# Designing an antibody Fv against the SRK1 SH2 domain

The target is the SH2 domain of tyrosine-protein kinase SRK1 from the sponge Spongilla lacustris. The site spans strands and adjoining loops, where many arginines mix with hydrophobic and acidic side chains.

Target sequence: WFLGKIKRVEAEKMLNQSFNQVGSFLIRDSETTPGDFSLSVKDQDRVRHYRVRRLEDGSLFVTRRSTFQILHELVDHYKIETDGLCCKLLYPC

Starting Fv: VH: QVQLVESGPGRVKPSQTLSLTCTVSGDSLSDSDYYLNWIRQPAGKELEWIGRIATSGSTKYNPSLKSRVTISVDRSKNEFSLTLNSVTAADTAVYFCGREDFDTWHIYWGQGTLVTVSS VL: AIQMTQSPSTLSASVGDRVTITCRASQDVYIFVAWYQQKPGKAPKLLIYDASKLQSGVPTRFSGSGSGTEFTLTISSLQPDDFASYYCQQDGGTTTFGRGTKVEIK

Computed backbone of the complex, before any changes:
Amino acid sequence: WFLGKIKRVEAEKMLNQSFNQVGSFLIRDSETTPGDFSLSVKDQDRVRHYRVRRLEDGSLFVTRRSTFQILHELVDHYKIETDGLCCKLLYPC
Amino acid sequence: QVQLVESGPGRVKPSQTLSLTCTVSGDSLSDSDYYLNWIRQPAGKELEWIGRIATSGSTKYNPSLKSRVTISVDRSKNEFSLTLNSVTAADTAVYFCGREDFDTWHIYWGQGTLVTVSS
Amino acid sequence: AIQMTQSPSTLSASVGDRVTITCRASQDVYIFVAWYQQKPGKAPKLLIYDASKLQSGVPTRFSGSGSGTEFTLTISSLQPDDFASYYCQQDGGTTTFGRGTKVEIK
């Protein structure tokens, strides 16, 4: 699910392919902030993009209610709990 | 400028259902990602968090109220709703809705509305 | 659920006094504690977030400190406008508030 340096438009094109379902997702590098990421998720009507930000201690979060040490933990959490996202992370792109 | 306004009946009879609406202005729920919290405070008593709903529809409830509470969102109306079943006098309180953005977890509160449970 | 133990429940003070209010979390919450001021008939107002960061427009006499399980709100020189109730809040899965501290005129 980690695709590195792909742009938002490329992520949307990939996730909008007809074989991708609601809950198809990828993580990519932030275009603007080194060390940050973007989470792109296919929703019913569009691809949604969430910024993965860092706290001062290096912890990662999408919402400040849940923080993680590494991206793998973040992904595992949102596979189980929606917790504010449009849907669970079901299908790695 | 985003504003939150609570509305609903000021009085509810015991054993009935309390229903409140939080109306959001200045923002579209279809294009926004945040939490809406419901919190209540009986006169002269502690704040009690009831639960929250994300604009996406995902919910979390206070375990002590979970069996009686439902929170929902209607994106077409820019509205959030609170339903509390089987009310008693102990449910008399000021009810607040409060917005919490994803990048800040602290709450921006509405003005509150008093609900009295009485015969 | 994480419990927040707030003390004291009531505090009598005079204008100009240094006031300290304490909150203890039942589990490690890192720095994710907020402090609110509430006056009668009004909604709570945010003072401090992330344990120590001052909200915009809040007077600098308010300060916060702590991490892990112990947190304090300090008012360095109490003003007449500061007689109110104060609440801590934490954000661990579910939202919980301290029981509040009422600051009264001595």

All structures and binding outcomes here are a model's predictions, and none comes from an experiment. Numbering runs sequentially along each chain. Binder residues are marked heavy-chain or light-chain, and the others belong to the target. Each round alters the current lead, initially the starting Fv.

## Heavy-chain CDR-H2 and CDR-H3

What happens when heavy-chain Ser56 to Ala is paired with heavy-chain Phe102 to Val?

Predicted affinity falls. In the current lead, the serine hydrogen-bonds to the backbone of target Gly84 and Leu85, while the phenylalanine rests against Tyr50, Thr63 and Gly84. The variant cannot be placed reliably, so blaming the lost hydroxyl or ring is only an inference.

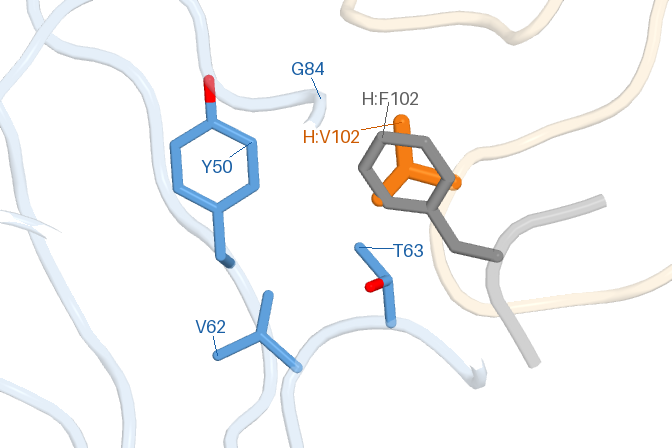
Heavy-chain Phe102 to Val, with the old side chain gray, the new one orange, and target Tyr50, Val62, Thr63 and Gly84 blue. Dashes in these pictures mark polar contacts in a single prediction; the description keeps to bonds found in a majority of the models.

How does heavy-chain Ser58 to Gly fare alongside heavy-chain Asp103 to Ile?

The pair is predicted to weaken binding, and the starting Fv stays. The serine hydrogen-bonds to target Gly84's backbone, and the aspartate forms a salt bridge with Arg53. Isoleucine cannot pair with that charge, but the variant's pose is uncertain and neither swap is isolated.

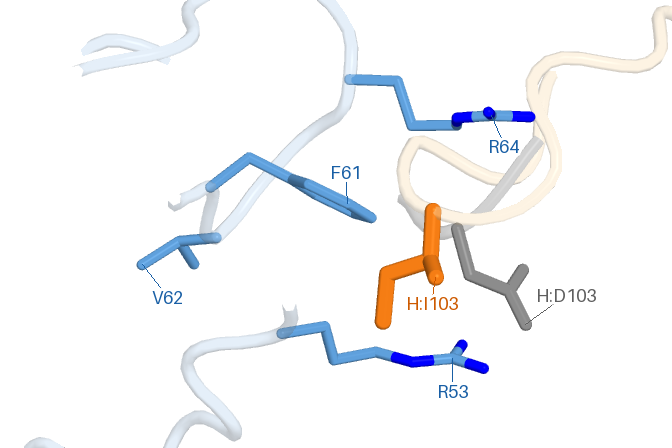
Heavy-chain Asp103 to Ile, overlaid on the earlier pose, near target Arg53, Phe61 and Arg64.

## Around the target's Leu55 and Phe61

What does light-chain Tyr30 to Lys do in CDR-L1?

Predicted binding improves, and this becomes the current lead. Tyrosine only grazes target Asp57, whereas lysine forms a salt bridge with it and lies against Leu55. Matching that acid probably helps, although contacts also shift elsewhere, with light-chain Phe32 now reaching target Phe61.

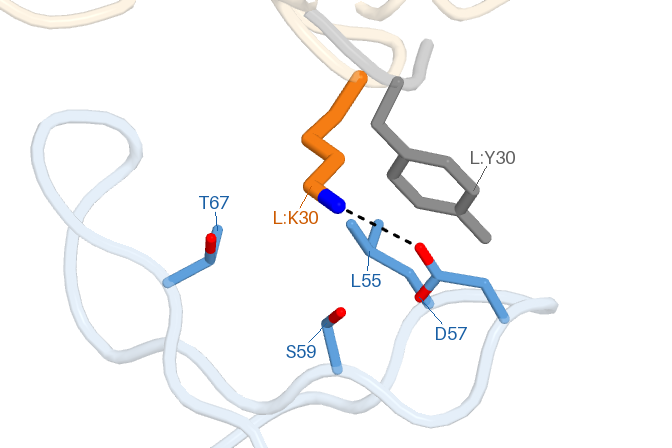
Light-chain Tyr30 to Lys near target Leu55 and Asp57, with the old binder overlaid on the new pose.

What follows from heavy-chain Trp105 to Phe in CDR-H3?

Predicted affinity rises, so the swap is kept. Tryptophan leans on target Arg64, and phenylalanine meets Arg53 and Phe61 as well. The added packing may matter, or this position may simply prefer less bulk.

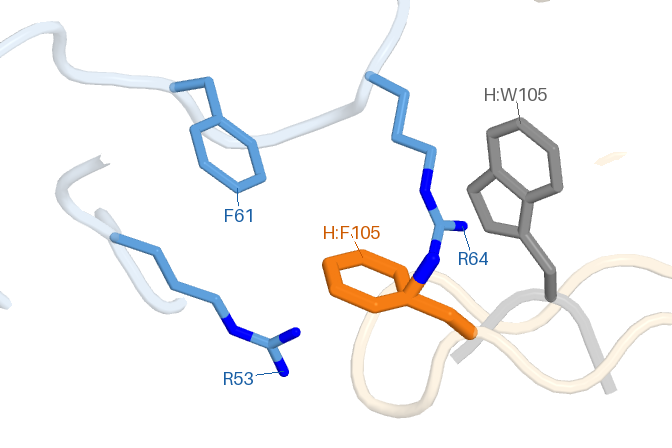
Heavy-chain Trp105 to Phe beside target Arg53, Phe61 and Arg64.

## The target's Arg65 and Gly84 loops

How does the lead respond to heavy-chain Ser32 to His in CDR-H1 with heavy-chain Arg52 to Tyr in CDR-H2?

The round brings a predicted gain, and both swaps carry forward. Neither serine nor histidine holds a steady target contact. The tyrosine gives up arginine's salt bridge to target Asp83 but still lies against Arg65, now without a neighbouring like charge. Relief of repulsion is plausible, though neither swap is tested alone.

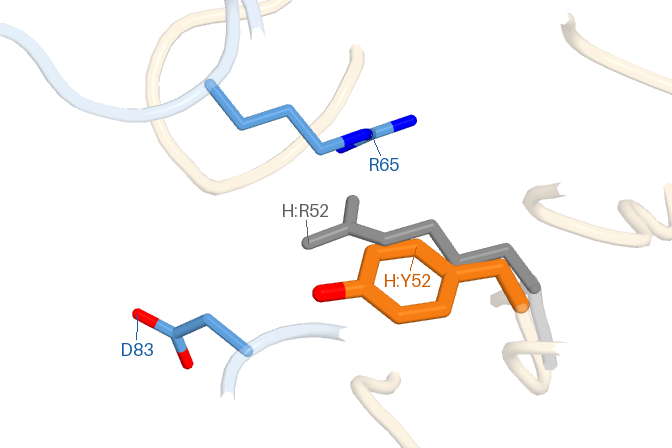
Heavy-chain Arg52 to Tyr beside target Arg65 and Asp83.

What comes of heavy-chain Ser58 to Pro together with heavy-chain Phe105 to Gly?

Predicted affinity rises sharply, making this the current lead. Local contacts do not explain it: proline loses the hydrogen bond to target Gly84 and only brushes Thr82, while glycine hardly reaches Arg64. Elsewhere, heavy-chain Ser30, Asp31 and Asp33 gain polar contacts with target Arg48, Arg46 and Tyr50, respectively. Proline restricts a backbone and glycine frees it, so together they may let the Fv settle differently.

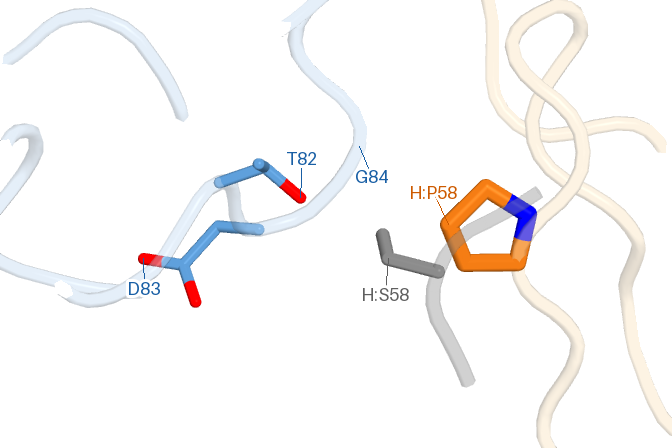
Heavy-chain Ser58 to Pro near target Thr82, Asp83 and Gly84.

What about heavy-chain Tyr35 to Trp in CDR-H1 with light-chain Gly92 to Tyr in CDR-L3?

The predicted loss is large, and both are dropped. Tryptophan keeps target Thr63 and reaches Arg65, but loses tyrosine's packing and hydrogen bond at Asp83. The new light-chain tyrosine presses on Arg65 and Ser66, where glycine makes little contact. The missing bond or the added bulk could be responsible.

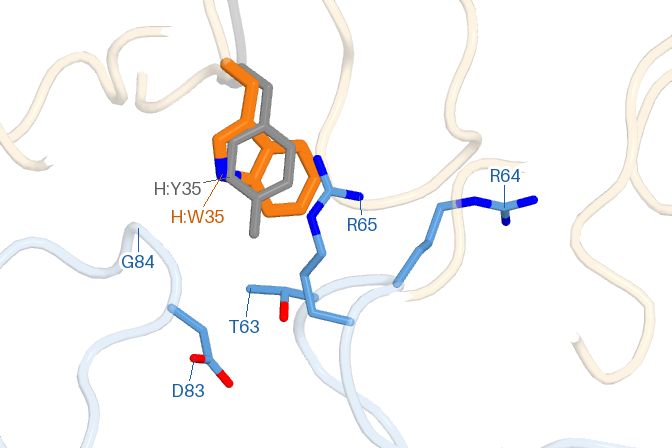
Heavy-chain Tyr35 to Trp among target Thr63, Arg65 and Asp83.

## Around the target's Arg53 and Arg64

What is the effect of light-chain Asp50 to Trp in CDR-L2?

Predicted binding is essentially unchanged, so the aspartate stays. Salt bridges to target Arg53 and Arg64 give way to packing against Arg53 and Phe61, while heavy-chain Glu100 picks up a bridge to Arg64. These exchanges may roughly cancel.

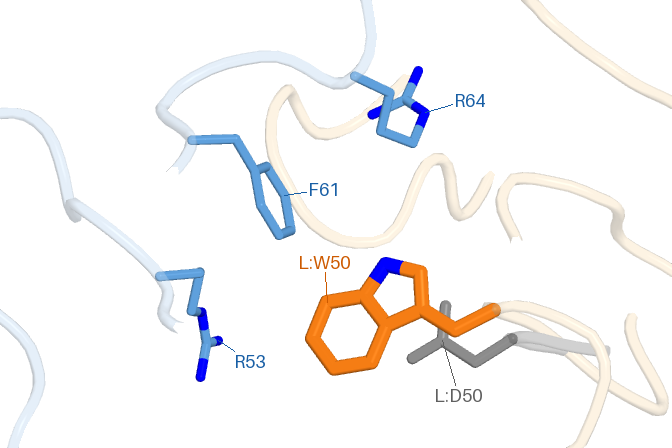
Light-chain Asp50 to Trp beside target Arg53, Phe61 and Arg64.

How do light-chain Phe32 to Ile in CDR-L1 and light-chain Asp91 to Glu in CDR-L3 fare together?

They are predicted to weaken binding and are set aside. The ring covers target Leu55, Phe61, Arg64 and Thr67, whereas isoleucine merely skims Leu55 and Arg64. Glutamate keeps the charge yet loses the salt bridge to Arg64. Shape and reach may matter even between similar side chains.

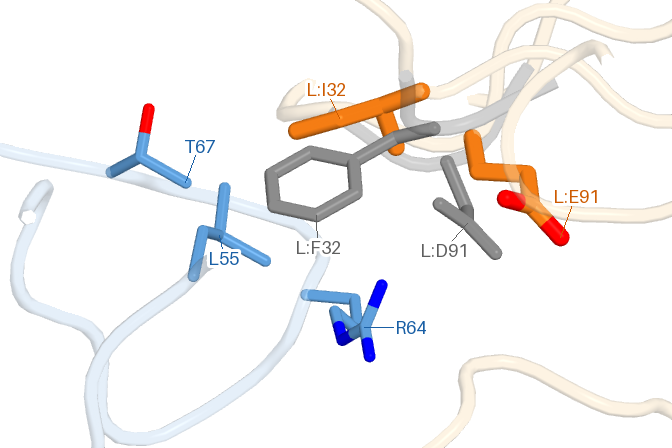
Light-chain Phe32 to Ile and Asp91 to Glu near target Leu55, Arg64 and Thr67, with the old binder overlaid on the new pose.

What does heavy-chain Asp103 to Arg do in CDR-H3?

Predicted affinity falls steeply, and the current lead stands. Here the aspartate forms a salt bridge with target Arg51 and backbone hydrogen bonds with Arg53 and Arg64. Arginine loses these, probably because it brings positive charge into an already positive patch.

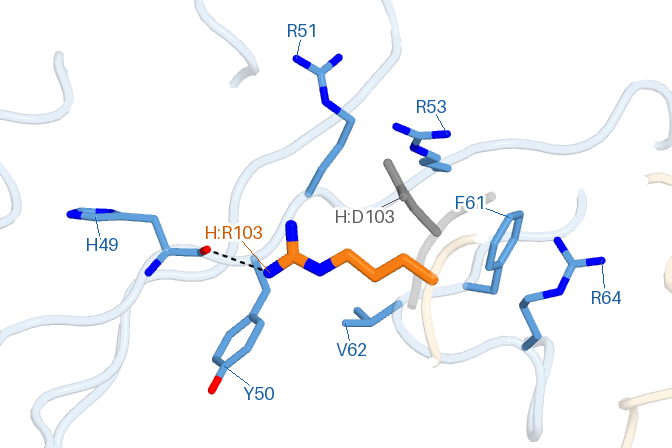
Heavy-chain Asp103 to Arg among target Arg51, Arg53, Phe61 and Arg64.

## The CDR-H2 and CDR-L1 flanks

What happens with heavy-chain Lys60 to Pro?

Predicted binding is greatly reduced, so lysine remains. The swap removes a like charge near target Arg65, but heavy-chain Ala54 and Ser56 lose their hold on target Gly84, and new hydrogen bonds form to Thr82. Proline may reshape CDR-H2 at a cost exceeding any electrostatic relief.

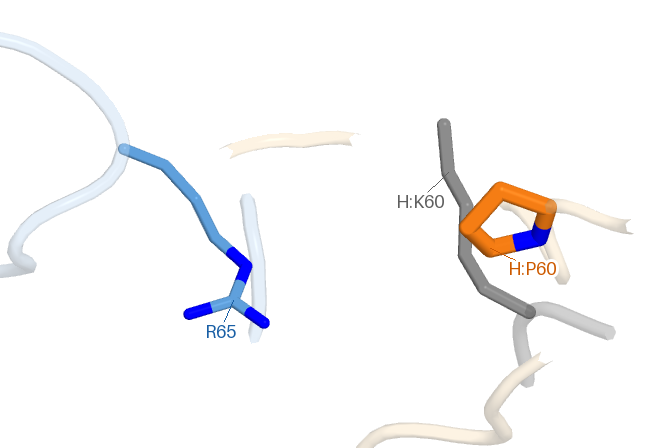
Heavy-chain Lys60 to Pro near target Arg65.

How does light-chain Ile31 to Leu compare with the current lead?

Predicted affinity holds about level, and the swap is not kept. Isoleucine sits against target Leu55, while leucine only brushes Arg64. That packing appears dispensable, perhaps because light-chain Phe32 also covers Leu55.

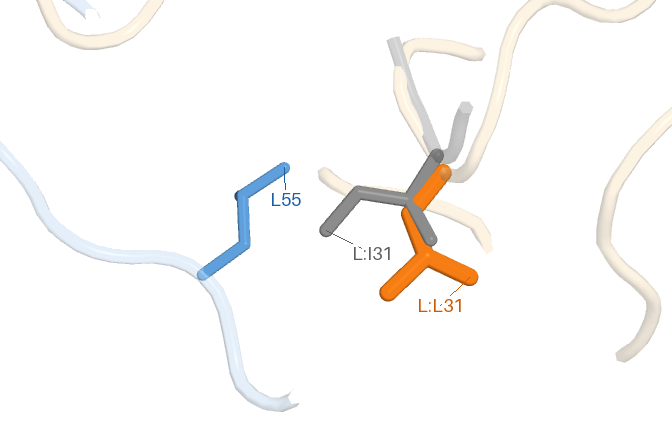
Light-chain Ile31 to Leu beside target Leu55.

What results from heavy-chain Phe102 to Tyr plus light-chain Phe32 to Pro?

The round gives a predicted loss, and neither swap survives. Tyrosine adds a hydrogen bond to target Gly84's backbone but loses packing with Tyr50 and Leu85. Proline abandons the light-chain ring's contacts, and CDR-H1 loses its bonds to target Arg46, Arg48 and Tyr50. Either swap could account for the outcome.

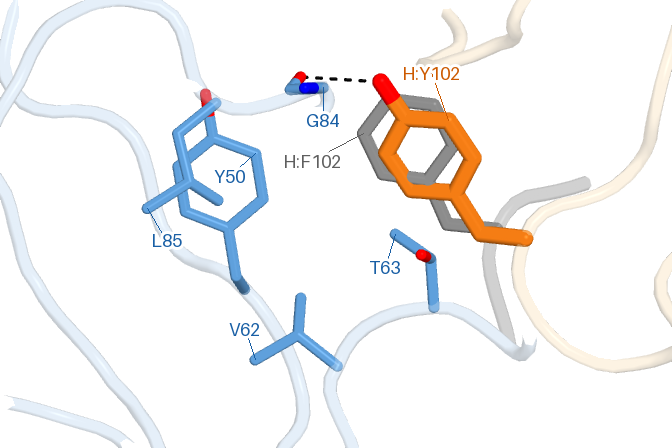
Heavy-chain Phe102 to Tyr among target Tyr50, Thr63, Gly84 and Leu85.

What does heavy-chain Ser56 to Asn change?

It is predicted to weaken binding greatly, so serine stays. Asparagine keeps the hydrogen bond to target Leu85's backbone but only rests against Gly84, no longer bonding to it. Serine's short hydroxyl seems to fit this backbone better than a longer amide.

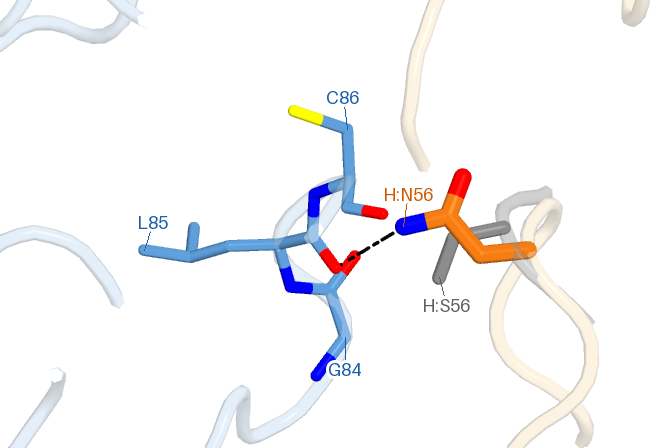
Heavy-chain Ser56 to Asn beside target Gly84, Leu85 and Cys86.

## CDR-L3 and CDR-H3

Where does light-chain Gly92 to Asn leave the design?

Predicted binding is about the same, and glycine is retained. Either residue makes only glancing contact with target Arg64, suggesting room for a modest side chain that has little to grip.

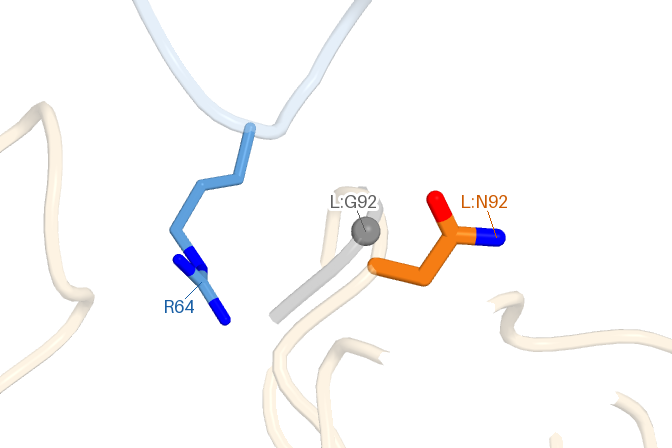
Light-chain Gly92 to Asn near target Arg64.

What is the effect of heavy-chain Asp103 to Lys?

A large predicted loss leaves the current lead in place. Lysine keeps a backbone hydrogen bond to target Arg64 but loses the Arg51 salt bridge and the Arg53 contacts, and CDR-H1 also loses bonds. Together with the arginine and isoleucine variants, this suggests that the position needs its negative charge.

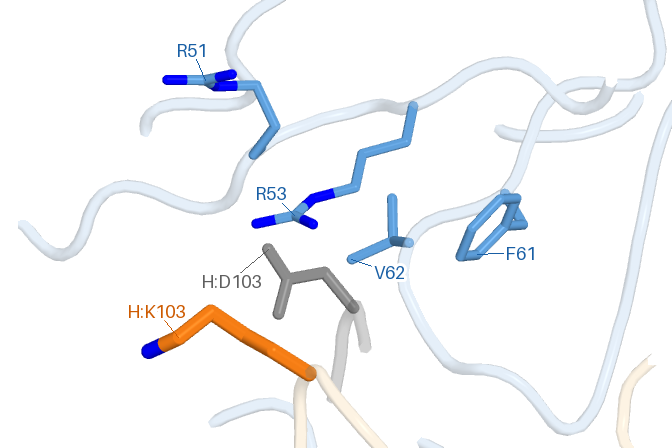
Heavy-chain Asp103 to Lys among target Arg51, Arg53, Phe61 and Val62.

## The whole interface

The best design comes from the sixth round, with predicted binding far better than at the start. It carries light-chain Tyr30 to Lys and heavy-chain Ser32 to His, Arg52 to Tyr, Ser58 to Pro and Trp105 to Gly, by way of Phe.

Final Fv: VH: QVQLVESGPGRVKPSQTLSLTCTVSGDSLSDHDYYLNWIRQPAGKELEWIGYIATSGPTKYNPSLKSRVTISVDRSKNEFSLTLNSVTAADTAVYFCGREDFDTGHIYWGQGTLVTVSS VL: AIQMTQSPSTLSASVGDRVTITCRASQDVKIFVAWYQQKPGKAPKLLIYDASKLQSGVPTRFSGSGSGTEFTLTISSLQPDDFASYYCQQDGGTTTFGRGTKVEIK

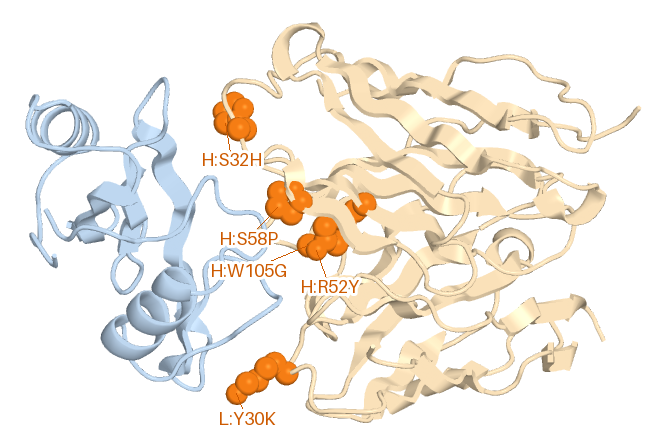
The final complex, with the target pale blue, the binder pale orange, and side chains that differ from the start as orange spheres.

The predictions favor matched charges: aspartate at heavy-chain 103 facing target Arg51 and Arg53, and lysine at light-chain 30 facing Asp57. They also favor a small hydroxyl at heavy-chain 56 for the backbone of target Gly84 and Leu85, and less bulk than tryptophan at heavy-chain 105.

Paired swaps give less certain support for phenylalanine at heavy-chain 102 and light-chain 32, tyrosine at heavy-chain 35 and 52, proline at heavy-chain 58 with glycine at 105, and aspartate at light-chain 91.

The predictions argue against positive charge at heavy-chain 103, asparagine at heavy-chain 56, proline at heavy-chain 60, and enlarging heavy-chain 35 and light-chain 92 together.